Engineer: The target is a carboxypeptidase-like regulatory domain-containing protein from Bacteroidota.

Target sequence: MKKRIATLILLATVYSVSLLAGNETKNSGPESAASSTLSMVVKDKLTGEPLAGVLITIGEIGAKAYTNLDGTCQMYNIPAGKYNISTSYVSYTEKILKEIKVSAGEPASIEIDLTPAR

Starting nanobody, numbered sequentially along the chain: QVQLVESGGGLVQAGGSLRLSCAASGSIGSIYIYGWYRQAPGKQRDFLAVIKLDGSTQYADSVKGRFTISRDNAKNTAYLQMNSLKVEDTAVYYCAAKLRGPQSRSYWGQGTQVTVSS

A model of the two together, with the target as the first chain:
């Protein structure tokens, strides 16, 4: 007697949900619409603890900010493009996120996990 | 269930010093992080400094070398020593605290006014 491999047709159902990946209508506007907001959350990789006071830098545009007590940070008016985002925090290994894409008019959210140094 | 009360604000001449205190009470257990923030009229709230339970600290570049955060765990109190005060340091200063845990919430004090006259 064969065990039923109830390979449910879940794959086919999930496949039909991918039809929701529609084309996003871009807002045509002045050059000010060529920027966006970058939102970040920084946490300890092992514990998930939000990390307050982390310095976040985008060197290409000279932007920097510090995370809130909840580990969050927002940078406004970031021109569309690709950026390297670096982090600096006492007792943690520096992390550089490379080639982060910022798209015009589309807020981006990034989670950054840091590892204690040494 | 945690209450934070700031004290030590007031009027001070430029170049002077103030020491702010933040007394924590309620169901405080072990406060993992204290932070100090400030908000000048018409501006967003700015990060100043944090201190973790192990004594490690992080400062905003704008106050590094002039401000010192410390904590007394036996008294459940955090401090901000502010030296070489400038007119630009005029703001409402807020204490914040967070208990350990990735889902613990942040607690905020009501703020204390610091006014630096030239």
């Amino acid at each position: 007697m064969k065990k039923r491999i109830a390979t449910l047709i879940l794959l086919a159902t999930v496949y039909s949900v991918s039809l929701l990946a529609g084309n996003e209508t871009k807002n045509s506007g002045p050059e000010s619409a060529a920027s966006s907001t970058l939102s970040m959350v920084v946490k300890d990789k092992l514990t998930g603890e939000p990390l307050a006071g982390v310095l976040i830098t985008i060197g290409e545009i000279g932007a920097k900010a510090y995370t809130n007590l909840d580990g969050t940070c927002q940078m406004y008016n970031i021109p569309a493009g690709k950026y390297n985002i670096s982090t600096s925090y006492v007792s943690y290994t520096e992390k550089i996120l490379k080639e982060i894409k910022v798209s015009a008019g589309e807020p981006a959210s990034i989670e950054i996990d840091l590892t204690p140094a040494r | 269930q945690v209450q934070l009360v700031e004290s030590g604000g007031g009027l001070v001449q430029a170049g002077g010093s103030l020491r702010l205190s933040c007394a924590a009470s309620g169901s405080i257990g072990s406060i993992y992080i204290y932070g100090w923030y400030r908000q000048a009229p018409g501006k967003q709230r700015d990060f100043l400094a944090v201190i973790k339970l192990d004594g490690s600290t992080q400062y905003a570049d704008s106050v590094k070398g002039r401000f010192t955060i410390s904590r007394d765990n036996a008294k459940n109190t955090a401090y901000l020593q502010m030296n070489s005060l400038k007119v630009e340091d005029t703001a409402v200063y807020y204490c914040a605290a967070k208990l350990r845990g990735p889902q613990s919430r942040s607690y905020w004090g009501q703020g204390t006014q610091v006014t630096v006259s030239s």

Analyst: Every structure and effect described here is a computed prediction, not a measurement.

Engineer: What do R100S and P102N do in the binder's CDR3?

Analyst: Predicted binding is essentially unchanged, so the starting design remains the reference. Arg100 only grazes the target's Glu49, and Pro102 its Gly48, Glu49 and Pro50. Neither replacement keeps a steady contact. The pose shifts: binder Tyr32 gains a hydrogen bond and Lys52 a salt bridge to target Glu49, while binder Asp61 loses its salt bridge to target Lys64. These gains and losses may offset each other.

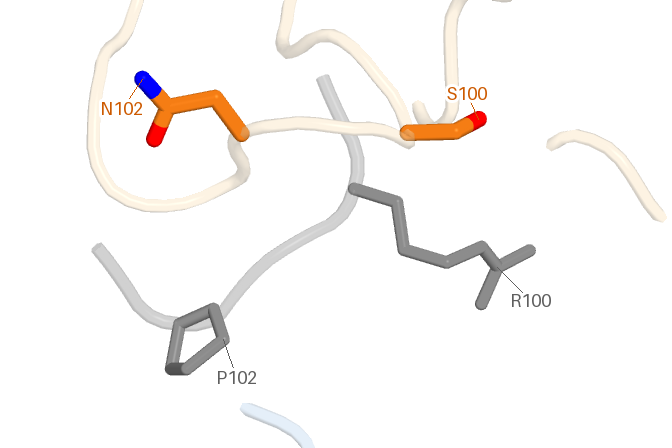
R100S and P102N, with the old binder laid onto the new pose and no target residue close enough to draw; in close-ups, old side chains are gray, new ones orange and target residues blue. Only one of the repeated predictions is pictured each time, with dashes for its possible hydrogen bonds; a bond that most other predictions lack is treated as absent in the text.

Engineer: How about T57S in CDR2 with K98R in CDR3?

Analyst: Predicted binding is improved, and this design becomes the reference. Binder residue 57 brushes the target's Val90 either way. Lys98 rests against target Leu69, whereas Arg98 lies against both Leu69 and Pro50, although binder Ser106 loses its hydrogen bond to target Asp70. Arginine's broad, flat end may cover this surface better, but the pair doesn't separate the two changes.

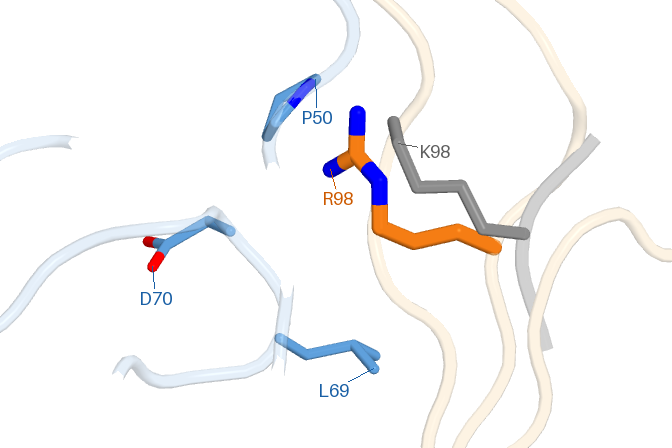
K98R beside target Pro50, Leu69 and Asp70.

Engineer: And S56D, in CDR2?

Analyst: It is predicted to be beneficial and is carried forward. Ser56 sits against the target's Val90. Aspartate keeps that contact and adds a hydrogen bond to Ser91 in the same target loop. A carboxylate is a good acceptor, so the new bond plausibly explains the gain.

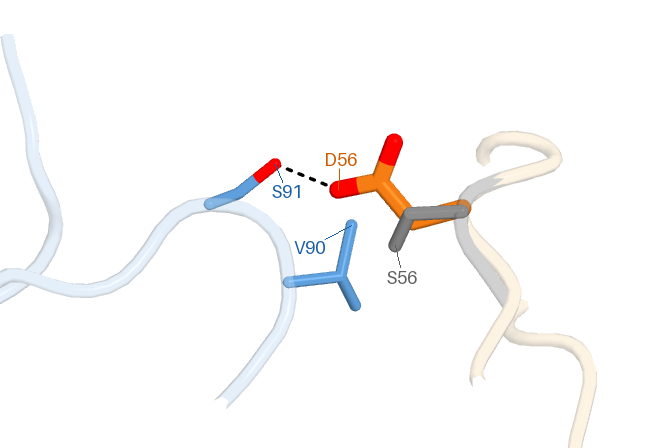
S56D with target Val90 and Ser91.

Engineer: What happens with I33V in CDR1, plus G101R and S106A in CDR3?

Analyst: Together they improve predicted binding, giving a new reference. Val33 settles against target Leu69, where Ile33 has no steady contact. Arg101 keeps glycine's backbone hydrogen bond to target Glu49, lies along Glu49 and Pro50, and bonds to the backbone of Thr47. Ala106 touches target Leu69 more lightly than serine does.

The binder's Arg98 also gains a salt bridge to target Glu49 and hydrogen bonds to the backbones of Pro50 and Leu69. Arginines, with several hydrogen-bond donors, seem suited to this acidic loop and its backbone oxygens, though no single change can take the credit.

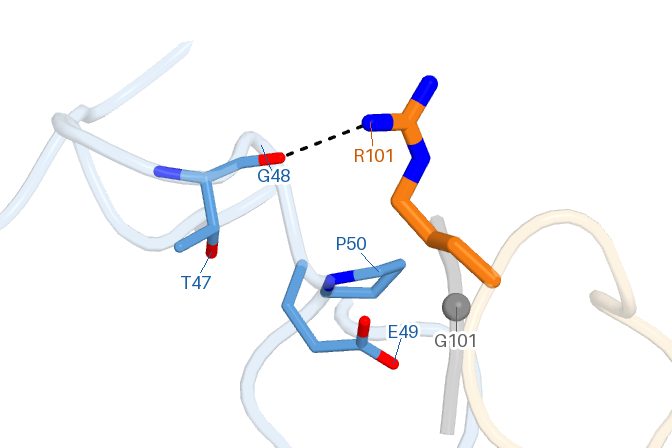
G101R alongside target Thr47, Gly48, Glu49 and Pro50.

Engineer: Take S30T in CDR1 and Q103A in CDR3.

Analyst: Predicted binding is reduced, and the reference stays. Neither position has a steady target contact before or after. The binder's Arg101 loses its backbone hydrogen bond to target Glu49, which could reflect altered loop shape, but the contacts don't show which change is responsible.

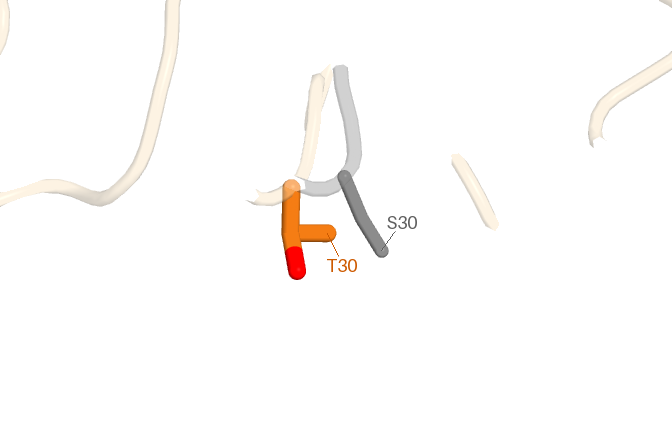
S30T, with no target residue near enough to be drawn.

Engineer: What if Q103A is paired with P102S?

Analyst: That combination is predicted to be neutral and isn't kept. Both CDR3 positions go from no steady contact to grazing target Pro50. Binder Arg98 loses its salt bridge to target Glu49, and Arg101 its hydrogen bonds to Thr47 and Glu49. In exchange, binder Tyr32 and Lys52 form a hydrogen bond and a salt bridge to Glu49. That glutamate apparently accepts other partners, and Q103A is tolerated in this setting.

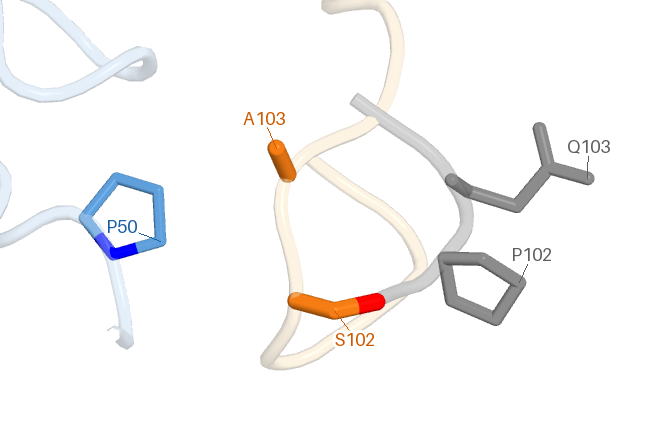
P102S and Q103A near target Pro50, with the old binder laid onto the new pose.

Engineer: How do V33T and G35H fare in CDR1?

Analyst: They are predicted to be strongly deleterious, so both are dropped. Val33 leans on target Leu69, while the more polar Thr33 only skims target Tyr89. Gly35 hardly reaches Leu69, but His35 presses against both it and target Ala52.

Around them, binder Tyr32 loses its packing against target Glu49, and Val50 against Ala52. Binder Tyr37 trades packing on Leu69 for a bond to its backbone, and Lys52 and Gln58 gain contact with target Val90. Histidine may crowd a space that glycine leaves open, or losing valine's nonpolar surface may be the cost.

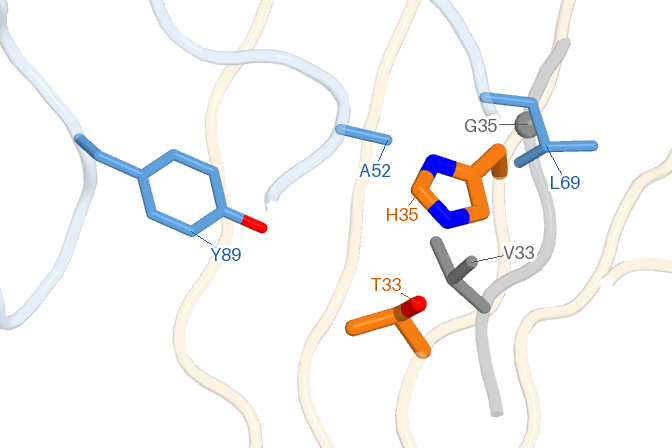
V33T and G35H with target Ala52, Leu69 and Tyr89.

Engineer: What about Y34F, between those two?

Analyst: Predicted binding is unchanged, and the reference keeps Tyr34. Neither ring has a steady target contact, so the hydroxyl seems to matter little to the interface.

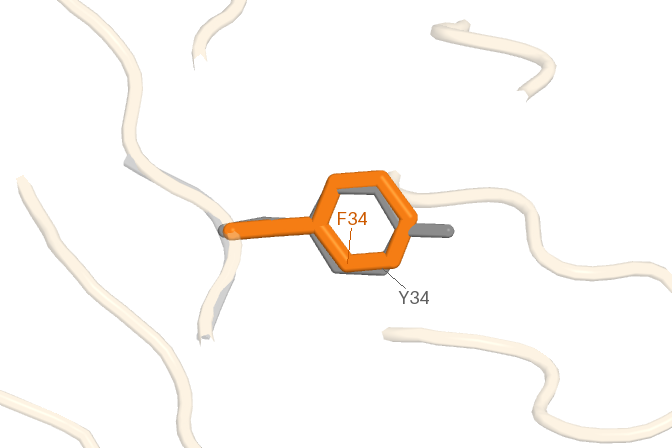
Y34F, with no target residue within drawing range.

Engineer: Consider A97R, R100L and S104N, all in CDR3.

Analyst: Predicted binding is sharply reduced, and none is kept. Residue 97 just brushes target Leu69 either way. Leu100 sits more closely against target Glu49 than arginine does, and Asn104 adds faint contacts with Glu49 and Pro50 to serine's with Asp70. Binder Arg101 loses its bond to the backbone of target Thr47. Leucine offers a carboxylate no polar partner, and a bulky residue 97 might disturb the loop's base, but the contacts don't fully explain so large a drop.

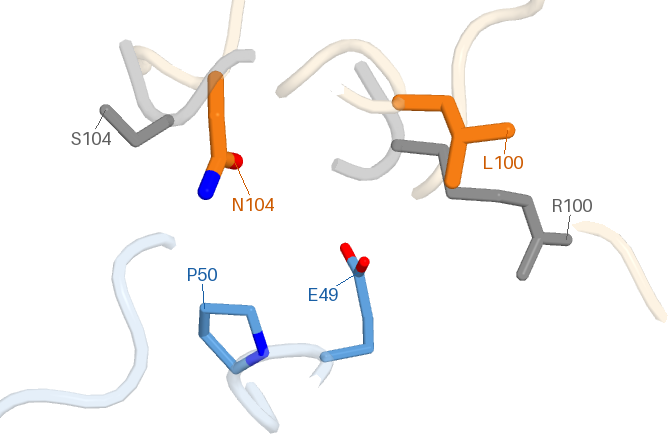
R100L and S104N near target Glu49 and Pro50.

Engineer: And Y32K in CDR1 with V50M in CDR2?

Analyst: This pair is predicted to be highly deleterious and is set aside. In the reference, Tyr32 rests on target Glu49 and Val50 on target Ala52. The changed binder can't be placed with confidence, so its contacts are unknown. Losing the aromatic ring or forcing a longer side chain against Ala52 could each be responsible.

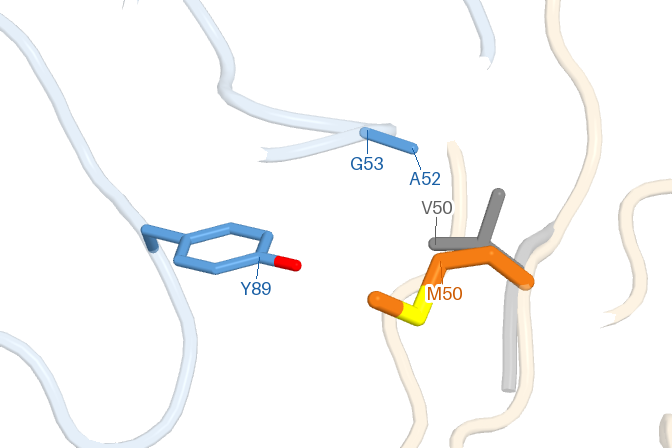
V50M with target Ala52, Gly53 and Tyr89.

Engineer: Does Y59F in CDR2 make a difference?

Analyst: It is predicted to be neutral, leaving the reference as it is. Tyrosine and phenylalanine both have only marginal contact with target Tyr66, which suggests the hydroxyl contributes little.

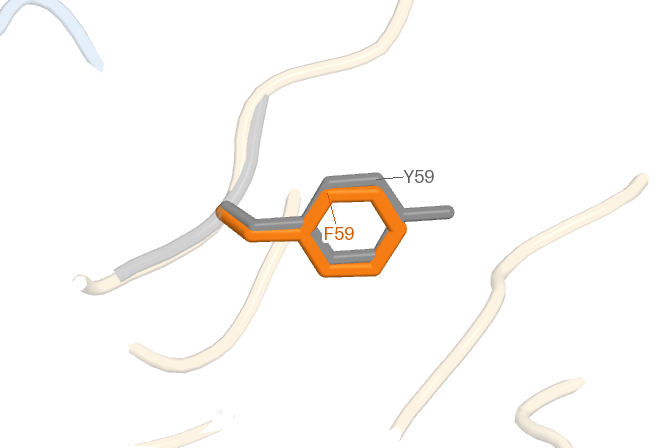
Y59F, with no target residue close enough to show.

Engineer: What does R98N do in CDR3?

Analyst: It greatly reduces predicted binding, so Arg98 stays. Arginine forms a salt bridge with target Glu49, bonds to the backbones of Pro50 and Leu69, and packs against both. Asparagine retains only the Leu69 backbone bond, probably because it is too short and lacks the charge. A new bond from binder Arg101 to the backbone of target Gly48 doesn't make up for it.

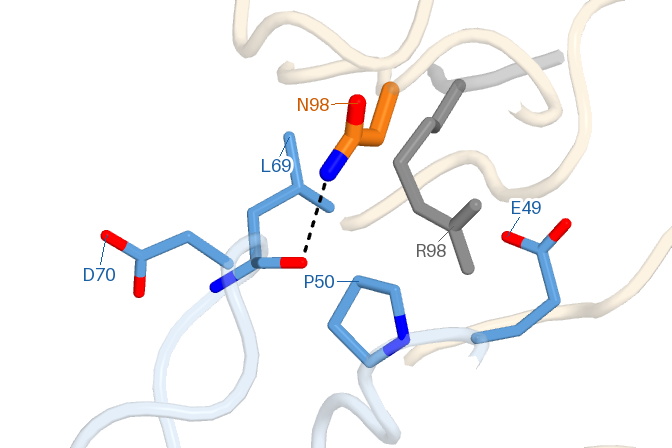
R98N with target Glu49, Pro50, Leu69 and Asp70.

Engineer: How about G35Q in CDR1 with A97K in CDR3?

Analyst: Predicted binding is severely reduced, and the reference holds. Gly35 and Ala97 each lightly touch target Leu69, and with the replacements no reliable pose emerges. Both positions have now been enlarged in two designs with large predicted losses. That suggests limited room, though neither is changed alone.

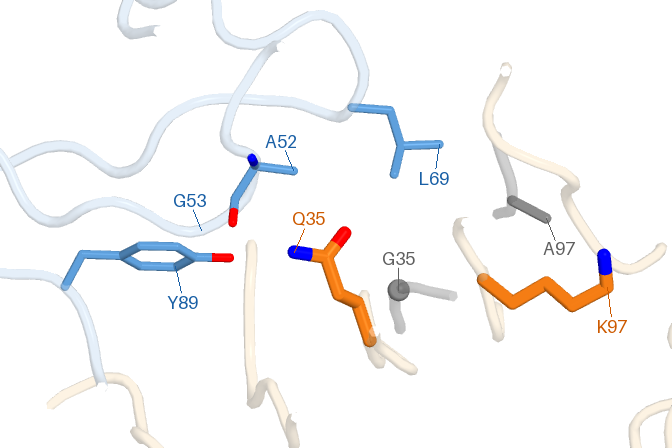
G35Q and A97K with target Ala52, Gly53, Leu69 and Tyr89.

Engineer: Suppose D56S, S57T and R101G restore three starting residues.

Analyst: The set is predicted to be strongly deleterious and isn't adopted. Ser56 still meets target Val90 but lacks the bond to Ser91, and residue 57 grazes Val90 as before. Gly101 keeps the backbone bond to target Glu49 while giving up the Thr47 bond and the packing along Glu49 and Pro50. Binder Tyr37 gains a bond to the backbone of target Leu69. The loss probably reflects a looser hold on two separate target loops.

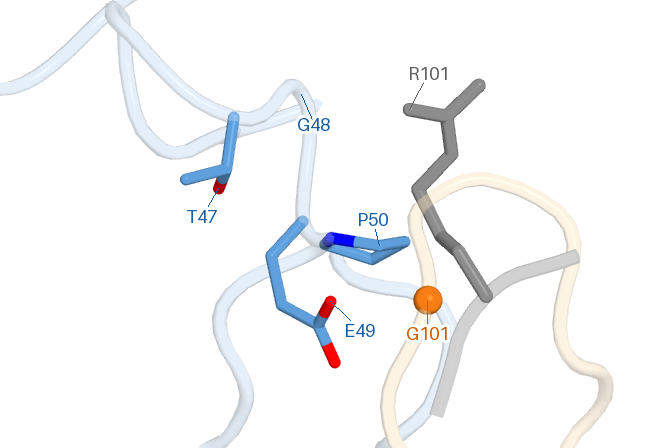
R101G beside target Thr47, Gly48, Glu49 and Pro50.

Engineer: What about R98K with A106S in CDR3?

Analyst: Predicted binding is reduced, so the reference is retained. Lys98 still lies against target Pro50 and Leu69, but without arginine's salt bridge or backbone bonds. Ser106 sits closer to Leu69 than alanine does and hydrogen-bonds to target Asp70. The pose shifts, bringing binder Trp108 onto Leu69 while Val33 and Tyr37 lose their packing there. The new contacts appear not to repay those lost.

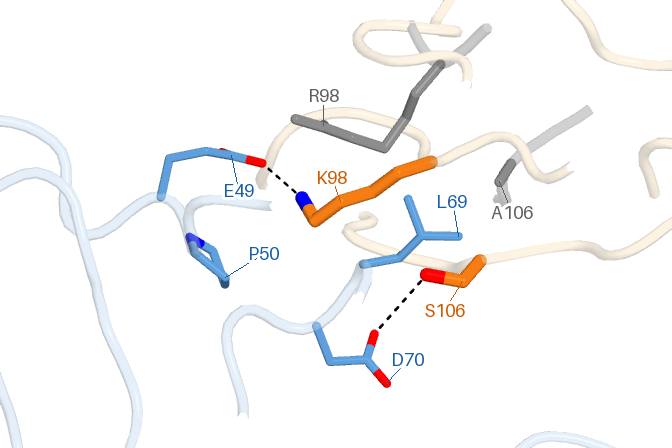
R98K and A106S with target Glu49, Pro50, Leu69 and Asp70.

Engineer: And R98K with D56S?

Analyst: Here predicted binding is greatly reduced, and neither change is kept. Ser56 retains contact with target Val90 but loses the Ser91 bond. Lys98 packs on target Leu69 and bonds to its backbone, yet no longer holds Glu49 or Pro50. Binder Val33 also loses its packing on Leu69, and Arg101 its backbone bond to Glu49, so the effect seems to spread beyond the changed residues.

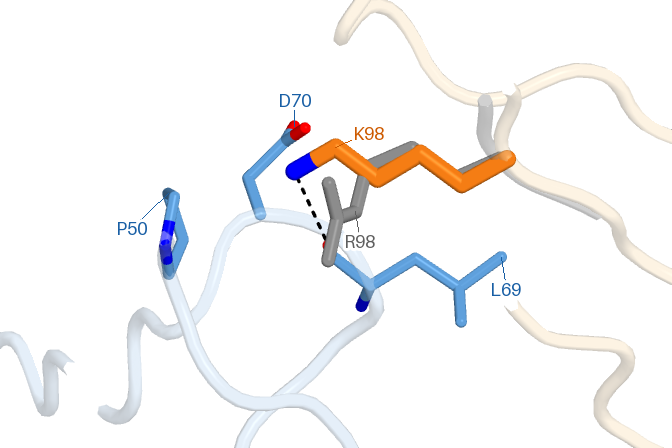
R98K near target Pro50, Leu69 and Asp70, with the old binder laid onto the new pose.

Engineer: What does R98K do alone?

Analyst: It is predicted to be strongly deleterious, so arginine remains. Lysine only skims target Pro50, Leu69 and Asp70, and binder Arg101 loses its bonds to target Thr47 and Glu49. Positive charge alone is evidently not enough. Arginine's guanidinium can donate hydrogen bonds in several directions and may also steady the rest of CDR3. The smaller loss with A106S suggests that serine partly compensates when residue 98 is lysine.

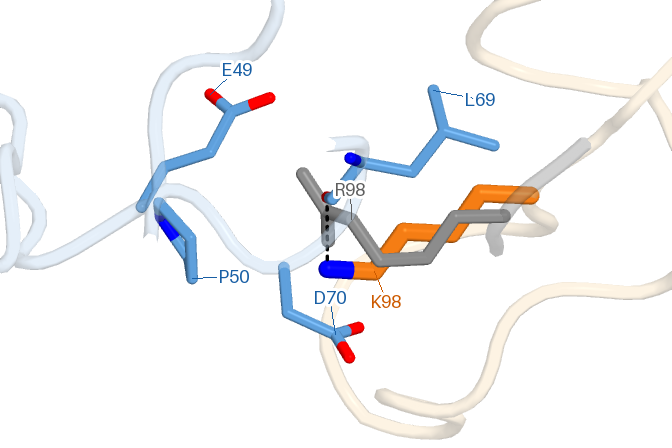
R98K with target Glu49, Pro50, Leu69 and Asp70.

Engineer: Which design is best overall?

Analyst: The one carrying I33V, S56D, T57S, K98R, G101R and S106A. Its predicted binding is greatly improved over the start, and its interface is modelled with confidence.

Its sequence: QVQLVESGGGLVQAGGSLRLSCAASGSIGSIYVYGWYRQAPGKQRDFLAVIKLDGDSQYADSVKGRFTISRDNAKNTAYLQMNSLKVEDTAVYYCAARLRRPQSRAYWGQGTQVTVSS

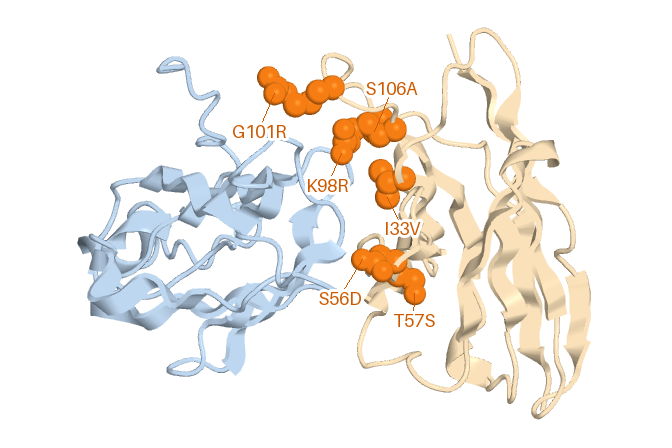
The whole final complex, with the target pale blue, the binder pale orange and side chains that differ from the start as orange spheres.

Engineer: What does this target want from a binder?

Analyst: The predictions favor arginine at binder position 98, linking target Glu49, Pro50 and Leu69. Binder Arg101 and Tyr32 line the same acidic loop, though their support comes from combined changes. Target Leu69 is met by nonpolar surface from binder Val33, Tyr37 and Ala96, and target Ala52 by the compact Val50.

At target Val90 and Ser91, the predictions favor aspartate at binder position 56 as a hydrogen-bond acceptor. Nearby, binder Gln58 bonds to the backbones of target Gly53, Ser88 and Val90, and joins Lys52 against target Tyr89. The framework contributes too: binder Phe47 covers target Gly53 and Tyr66, Ala60 meets Tyr66, and Asp61 pairs with Lys64. These residues are never varied, so their roles are inferred from contacts alone.

The predictions disfavor lysine or asparagine at binder position 98 and, less certainly, bulky residues at 35 and 97 or replacing Tyr32 and Val50 together. Removing the hydroxyl from binder Tyr34 or Tyr59 is predicted to be neutral.